# Substitutions in a minibinder against a Sphingobium phage head-tail adaptor

The binder covered a mixed surface on this bacteriophage head-tail adaptor from Sphingobium: a loop with exposed hydrophobic side chains, neighbouring strands and a stretch of helix. Nothing was measured here; both structures and binding effects came from prediction.

Target sequence: MKTAPRNRLVTIEFRTVAEDGYGGEIEVWAEYCRAYAAVYYGSGKEQREAAQVAGSQVASFEILSDSKSRAISVIDHRISFDGGTWNVTAKQDLGLNDGVRVTAIREAA

Starting binder, 85 residues: SELAREIRRLAEEVPLEEFLRRFREMARGRFSGGELLRLFFELQRIFLRKELRKAFARGEPFDEERAWAKVFPPLIEAVLEVAAQ

Computed backbone of the complex, before any changes:
């Protein structure tokens, strides 16, 4: 079985919250880590349906399994890649020797 | 938008099923596709955090995949429904 090489650099960001000065909260995103990923487009039926709401793209990012990548979560992380922001919708730990697969939907411009 | 903020506040306050019924009424025809997708991601995070808090309160490990399976399908179904208008 042929797989894509892990040769695409992605930046994974972590969500924090800050106050907006009016008693509200805003999301603040900072770099969590950078990783080389194998990128697969169009995976996930439900993710494709969500992406079509805005004419957007779905991708899966397979990266090396380590303590940082295994901690990526739908709640707290997103991906910056290819000039866009990709919101995480699923994460699968494939095993230490097989990596982590993160599925995300590109945020509409 | 003021409506999006109200919707996010409602998501914090009520269970998923009640939220989805009210969301369908509140959001129908009120958002562009891009706005709906952004709102969807925010709502997904809110409901997943609620599942995390439930697991913590029960002294159970958080099962993100199972929580996702509870939250993502009904939420995206509702988003697709309001977008179809």
């Amino acid at each position: 079985m042929k797989t894509a090489p892990r040769n695409r650099l992605v930046t994974i960001e972590f969500r924090t919250v800050a106050e907006d000065g009016y008693g509200g909260e805003i999301e603040v995103w900072a770099e969590y880590c950078r990783a080389y990923a194998a990128v697969y487009y169009g995976s996930g039926k439900e993710q494709r349906e969500a992406a079509q709401v805005a004419g957007s793209q779905v991708a899966s990012f397979e990266i090396l399994s380590d303590s940082k990548s295994r901690a990526i979560s739908v709640i707290d992380h997103r991906i910056s890649f290819d000039g866009g922001t990709w919101n995480v919708t699923a994460k699968q730990d494939l095993g230490l020797n097989d990596g982590v697969r993160v599925t995300a939907i590109r945020e509409a411009a | 938008s003021e409506l999006a903020r109200e919707i996010r506040r409602l998501a914090e306050e009520v269970p998923l099923e009640e939220f989805l019924r009210r969301f369908r009424e509140m959001a129908r025809g009120r958002f562009s596709g891009g706005e709906l997708l952004r709102l969807f991601f925010e709502l997904q995070r809110i409901f997943l955090r609620k599942e995390l808090r439930k697991a913590f309160a029960r002294g159970e490990p958080f099962d993100e995949e199972r929580a996702w399976a509870k939250v993502f399908p009904p939420l995206i179904e509702a988003v697709l429904e309001v977008a179809a208008q």

The binder presented its third and fourth helices. Its R45, L48 and E64 gathered around the target's V74–I75 loop, F41 lay on the strands, and L36, I76 and L80 met the target helix. Each trial modified the parent sequence, meaning the best design up to that point.

## Trial 1: R45A + L80I

The predicted effect of R45A + L80I on binding was negative. Binder R45 had rested on target W29 and I75 and hydrogen-bonded to N87, while binder L80 touched target E49. Alanine presumably could not replace that reach, but the variant had no reliable placement and the two changes could not be separated. Both were dropped.

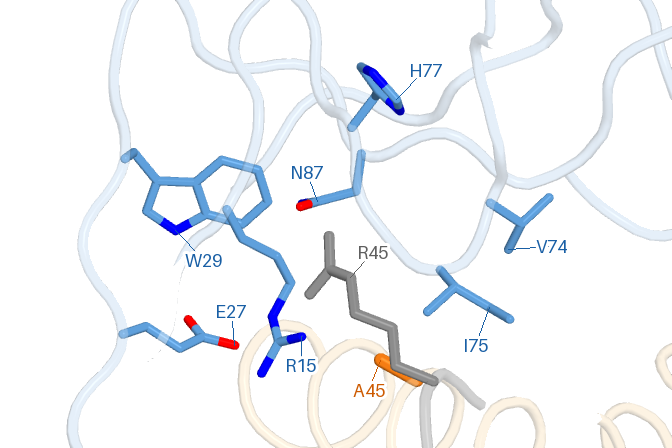
R45A, with the old side chain gray, the new one orange, and target residues including W29, I75 and N87 blue. Dashes in these pictures mark polar contacts in a single prediction; the text counts only contacts that most of the models share.

## Trial 2: F41M + E64N

With F41M + E64N in the binder, predicted affinity fell sharply. F41 had covered target N87 and I105, and E64 had hydrogen-bonded to the backbone of target V74. The shorter, neutral asparagine may have missed that bond, though the complex was too uncertain to tell.

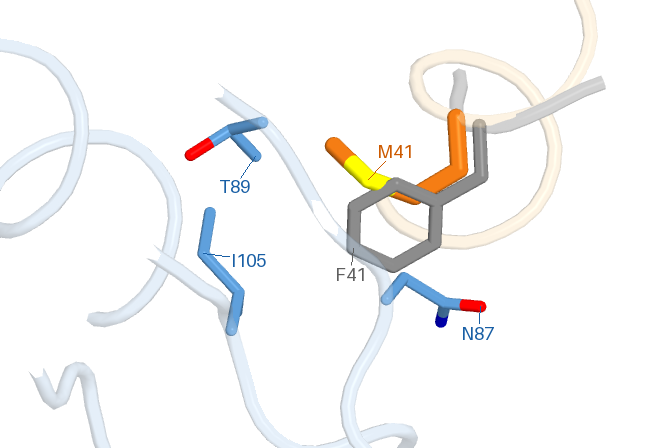
F41M beside target N87, T89 and I105.

## Trial 3: L37V + R49K

The L37V + R49K variant was expected to bind far less tightly than the parent sequence. L37 had sat against target A54 and I105, and R49 against target I75, near the like charge of target R15. Both substitutions kept their chemical class but shortened the side chain, so reach may have mattered. No dependable pose emerged.

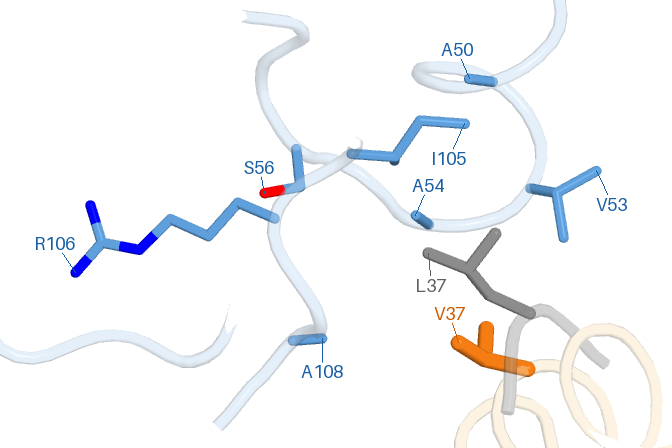
L37V among target V53, A54 and I105.

## Trial 4: F41I + F72Q

F41I + F72Q had a strongly positive effect on computed binding and gave the new parent sequence. I41 kept contact with target N87 but not I105. F72 had lain against target E46, Q47 and T89, whereas Q72 hydrogen-bonded to the T89 backbone, plausibly a better match for so polar a patch. Binder R45 also exchanged its bond to target N87 for bonds to the backbone of V74 and H77. Either substitution could have contributed.

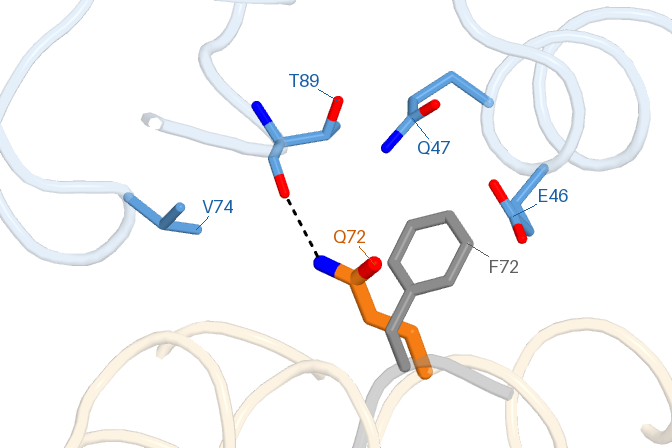
F72Q near target E46, Q47 and T89.

## Trial 5: R45M + V79F

When R45M + V79F went in, modelled affinity dropped steeply. Methionine could not supply arginine's hydrogen bonds to the target backbone at V74, I75 and H77, which was a likely cause. However, V79, which had only grazed target V53, also became much bulkier, and the binder could not be placed with confidence.

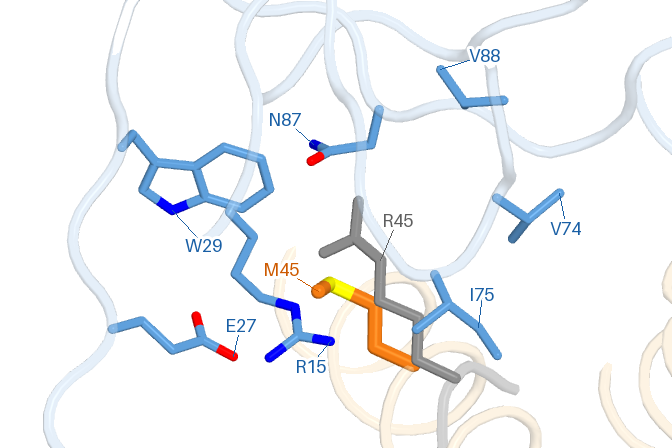
R45M with target W29, V74 and I75.

## Trial 6: W68S

The W68S variant was predicted to bind much more tightly than the parent sequence, and replaced it. The tryptophan on the fourth helix had leaned on target A90; serine only brushed target V74. Meanwhile binder L52 gained contact with target I75, and binder E64 bonded to that residue's backbone. Removing the large ring probably let the binder settle against the loop.

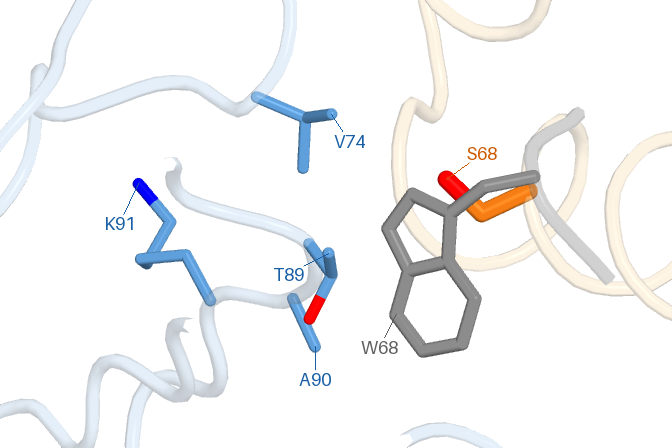
W68S near target V74, T89 and A90.

## Trial 7: R45F + L52V

The computed effect of R45F + L52V on binding was strongly negative. Both original residues had touched target I75, and R45 had also bonded to the target backbone. A phenyl ring has no hydrogen-bond donors and valine is shorter than leucine, so either may have loosened the hold on the loop. The new contacts were unresolved.

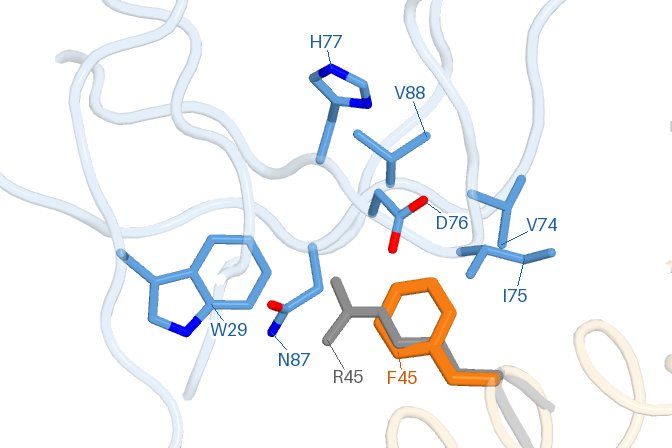
R45F laid onto the parent sequence's pose, beside target W29, I75 and H77.

## Trial 8: G33A + I41F

Putting G33A + I41F into the binder lowered its predicted affinity. A33 packed more closely on target V53 and A54, and F41 regained target I105. Yet binder R45 lost its backbone bonds to target V74 and H77 and returned to N87. This mirrored trial 4, suggesting that a ring at position 41 steered the arginine away from the loop, although neither trial changed that position alone.

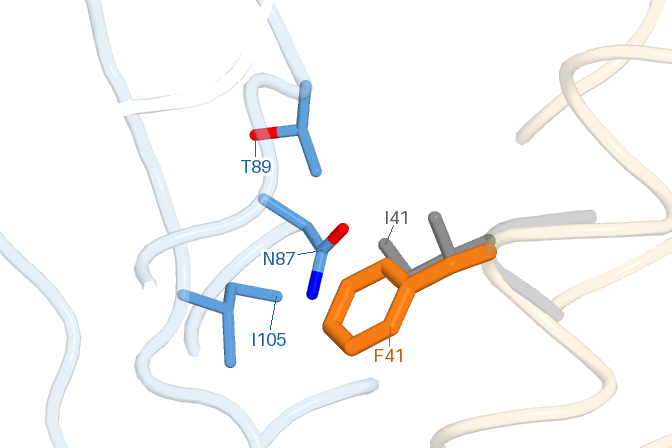
I41F against target N87, T89 and I105.

## Trial 9: E65A + I76M

The E65A + I76M variant was expected to bind more tightly than the parent sequence and was carried forward. E65 had skimmed target K91 and Q92, and alanine made no steady contact. Position 76 shifted from target E46 and A50 to E49, while binder L80 gained target Q52 and V53. Flexible methionine may have improved the fit along the target helix, though its share was not isolated. In exchange, binder F40 left target A50, and binder Q44 lost a backbone bond to target V88.

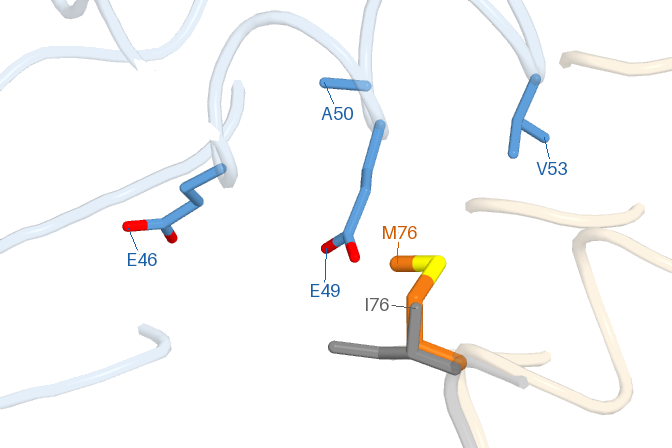
I76M alongside target E46, E49, A50 and V53.

## Trial 10: F40A

F40A had a negative effect on modelled binding. The phenylalanine had made only marginal contact with target T89, and alanine made none that lasted. Binder L36 gained contact with target V53, but binder Q72 lost its bond to the target T89 backbone, so the ring may have supported the interface indirectly.

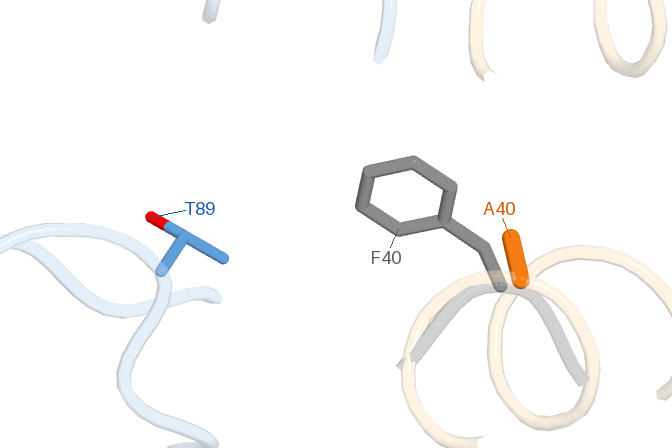
F40A next to target T89.

## Trial 11: L36P

With L36P in place, predicted affinity fell a long way. Leucine and proline both just reached target V53, and the only contact lost was between that residue and binder V79. That hardly explained so large a fall. More likely proline, lacking a backbone amide hydrogen, disturbed the binder's third helix.

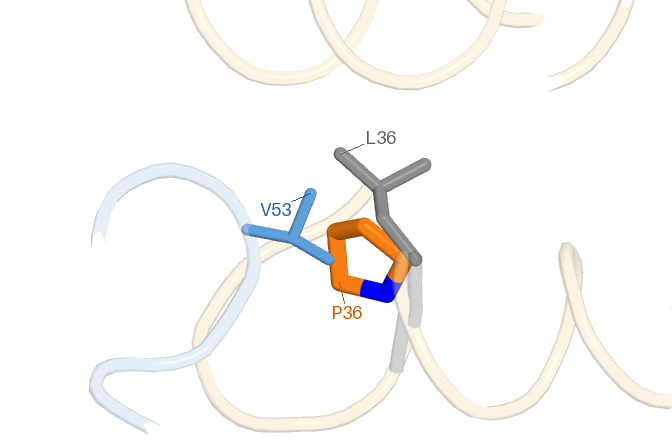
L36P beside target V53.

## Trial 12: R45E + F62L

The R45E + F62L variant was computed to bind far more weakly than the parent sequence. R45 and the binder loop residue F62 had both rested on target I75. Glutamate reversed the charge and could not donate hydrogen bonds to backbone carbonyls, while leucine offered less surface than the ring. Without a trustworthy pose, both explanations remained tentative.

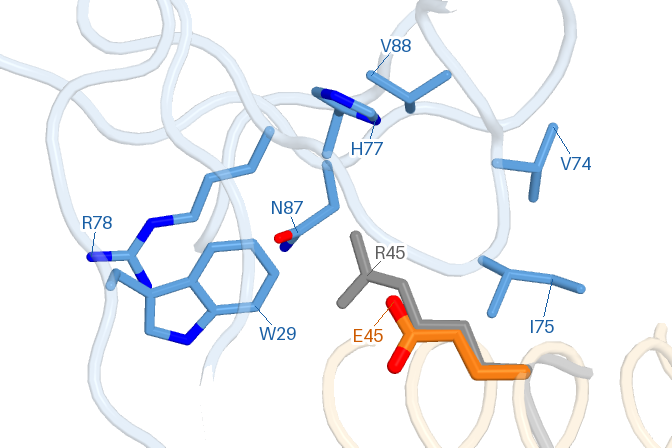
R45E superimposed on the parent sequence's pose, with target W29, I75 and H77.

## Trial 13: L37V + R45E

The predicted effect of L37V + R45E on binding was heavily negative. V37 kept target V53 and A54 but no longer reached I105. E45 formed a salt bridge with target R15, giving up the packing on W29 and I75 and the backbone bonds. The new charge pair apparently could not repay the combined losses.

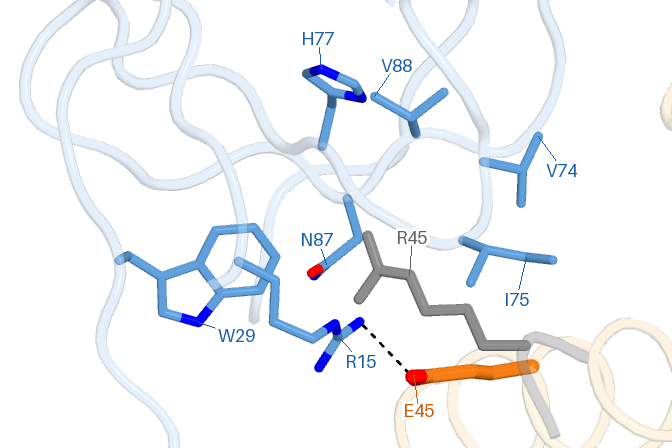
R45E with target R15, W29 and I75.

## Trial 14: R38D

When R38D was introduced, computed affinity roughly held, and the parent sequence was retained. A salt bridge from the third helix to target E107 became a close pairing of negative charges. The contacts did not explain this tolerance; perhaps solvent screened the pair.

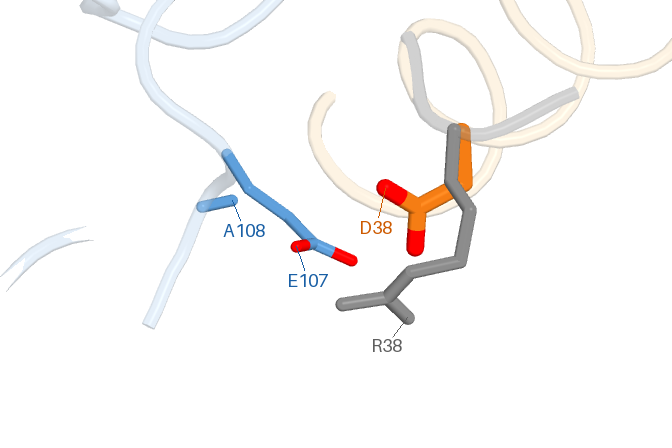
R38D near target E107 and A108.

## Trial 15: L52M

The L52M variant was expected to bind about as well as the parent sequence and was not adopted. By now L52 only grazed target I75, and methionine did the same, as seemed reasonable for similarly sized hydrophobic residues at the rim.

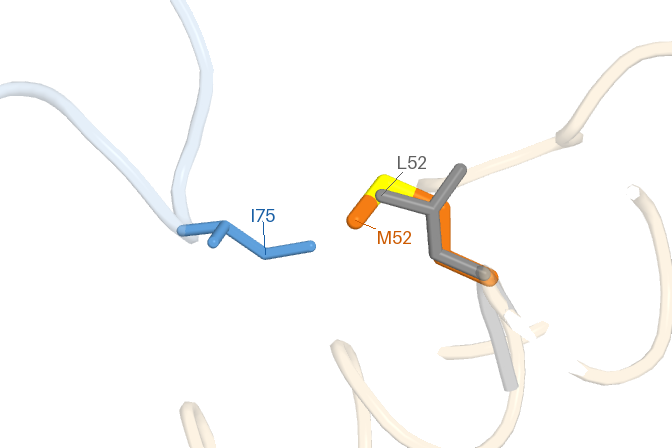
L52M next to target I75.

## Trial 16: R38Y + L80E

R38Y + L80E had a large negative effect on predicted binding. Tyrosine replaced the salt bridge to target E107 with packing. L80 had covered target E49, Q52 and V53, whereas glutamate lost that packing and brought a like charge close to E49. Since position 38 had tolerated aspartate, L80E was the likelier cause, though it was not tested alone.

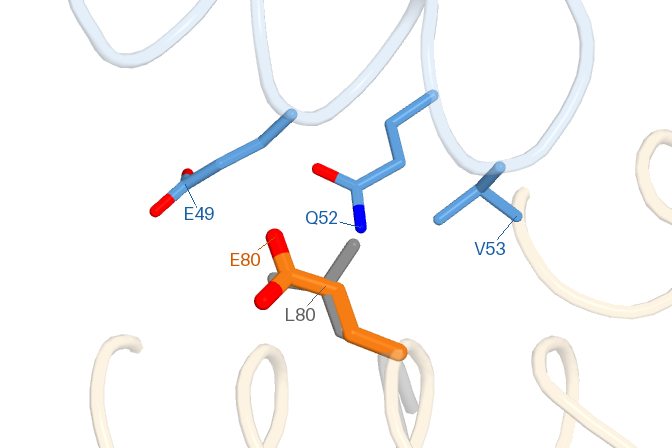
L80E facing target E49, Q52 and V53.

## Trial 17: Q44L

With Q44L in the binder, modelled affinity stayed about level. Glutamine had lightly touched target V74 and V88, and leucine sat more firmly on V74. The added hydrophobic contact brought no evident benefit, so the parent sequence stood.

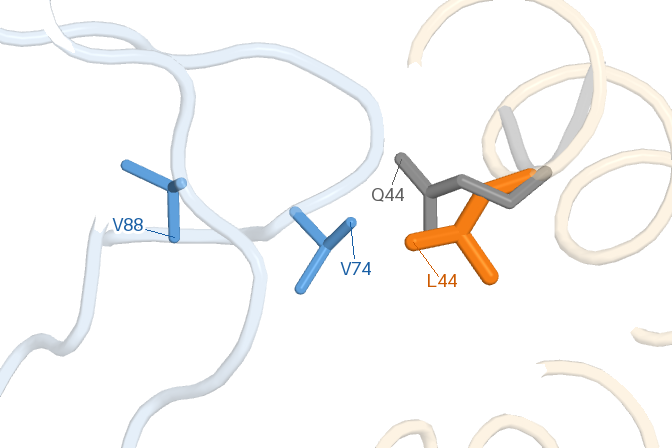
Q44L beside target V74 and V88.

## The final design and what the target wants

The best design was that of trial 9, carrying F41I + E65A + W68S + F72Q + I76M. Its interface was modelled confidently, and it was predicted to bind far better than the start.

Final sequence: SELAREIRRLAEEVPLEEFLRRFREMARGRFSGGELLRLFIELQRIFLRKELRKAFARGEPFDEARASAKVQPPLMEAVLEVAAQ

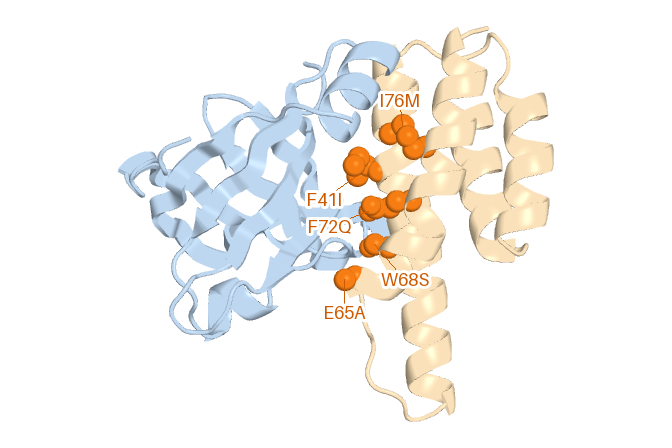
The final complex, with the target pale blue, the binder pale orange and side chains differing from the start as orange spheres.

The predictions favoured a close hold on the target's V74–I75 loop, with binder R45 and E64 bonding to its backbone and binder L48, R49 and F62 packed around it. Every variant lacking R45 fared worse, although each carried a second substitution. Over the strands, the preferred binder combination was isoleucine at 41, a small residue at 68 and glutamine at 72, with F40 retained. Along the target helix, it was the hydrophobic binder side chains L37, M76, V79 and L80.

Binder positions 38, 44 and 52 each tolerated the single substitution tried. The predictions argued against proline at 36 and tryptophan at 68 and, less directly, against aromatic rings at 41 and 72, a shortened side chain at 37 and a negative charge facing target E49.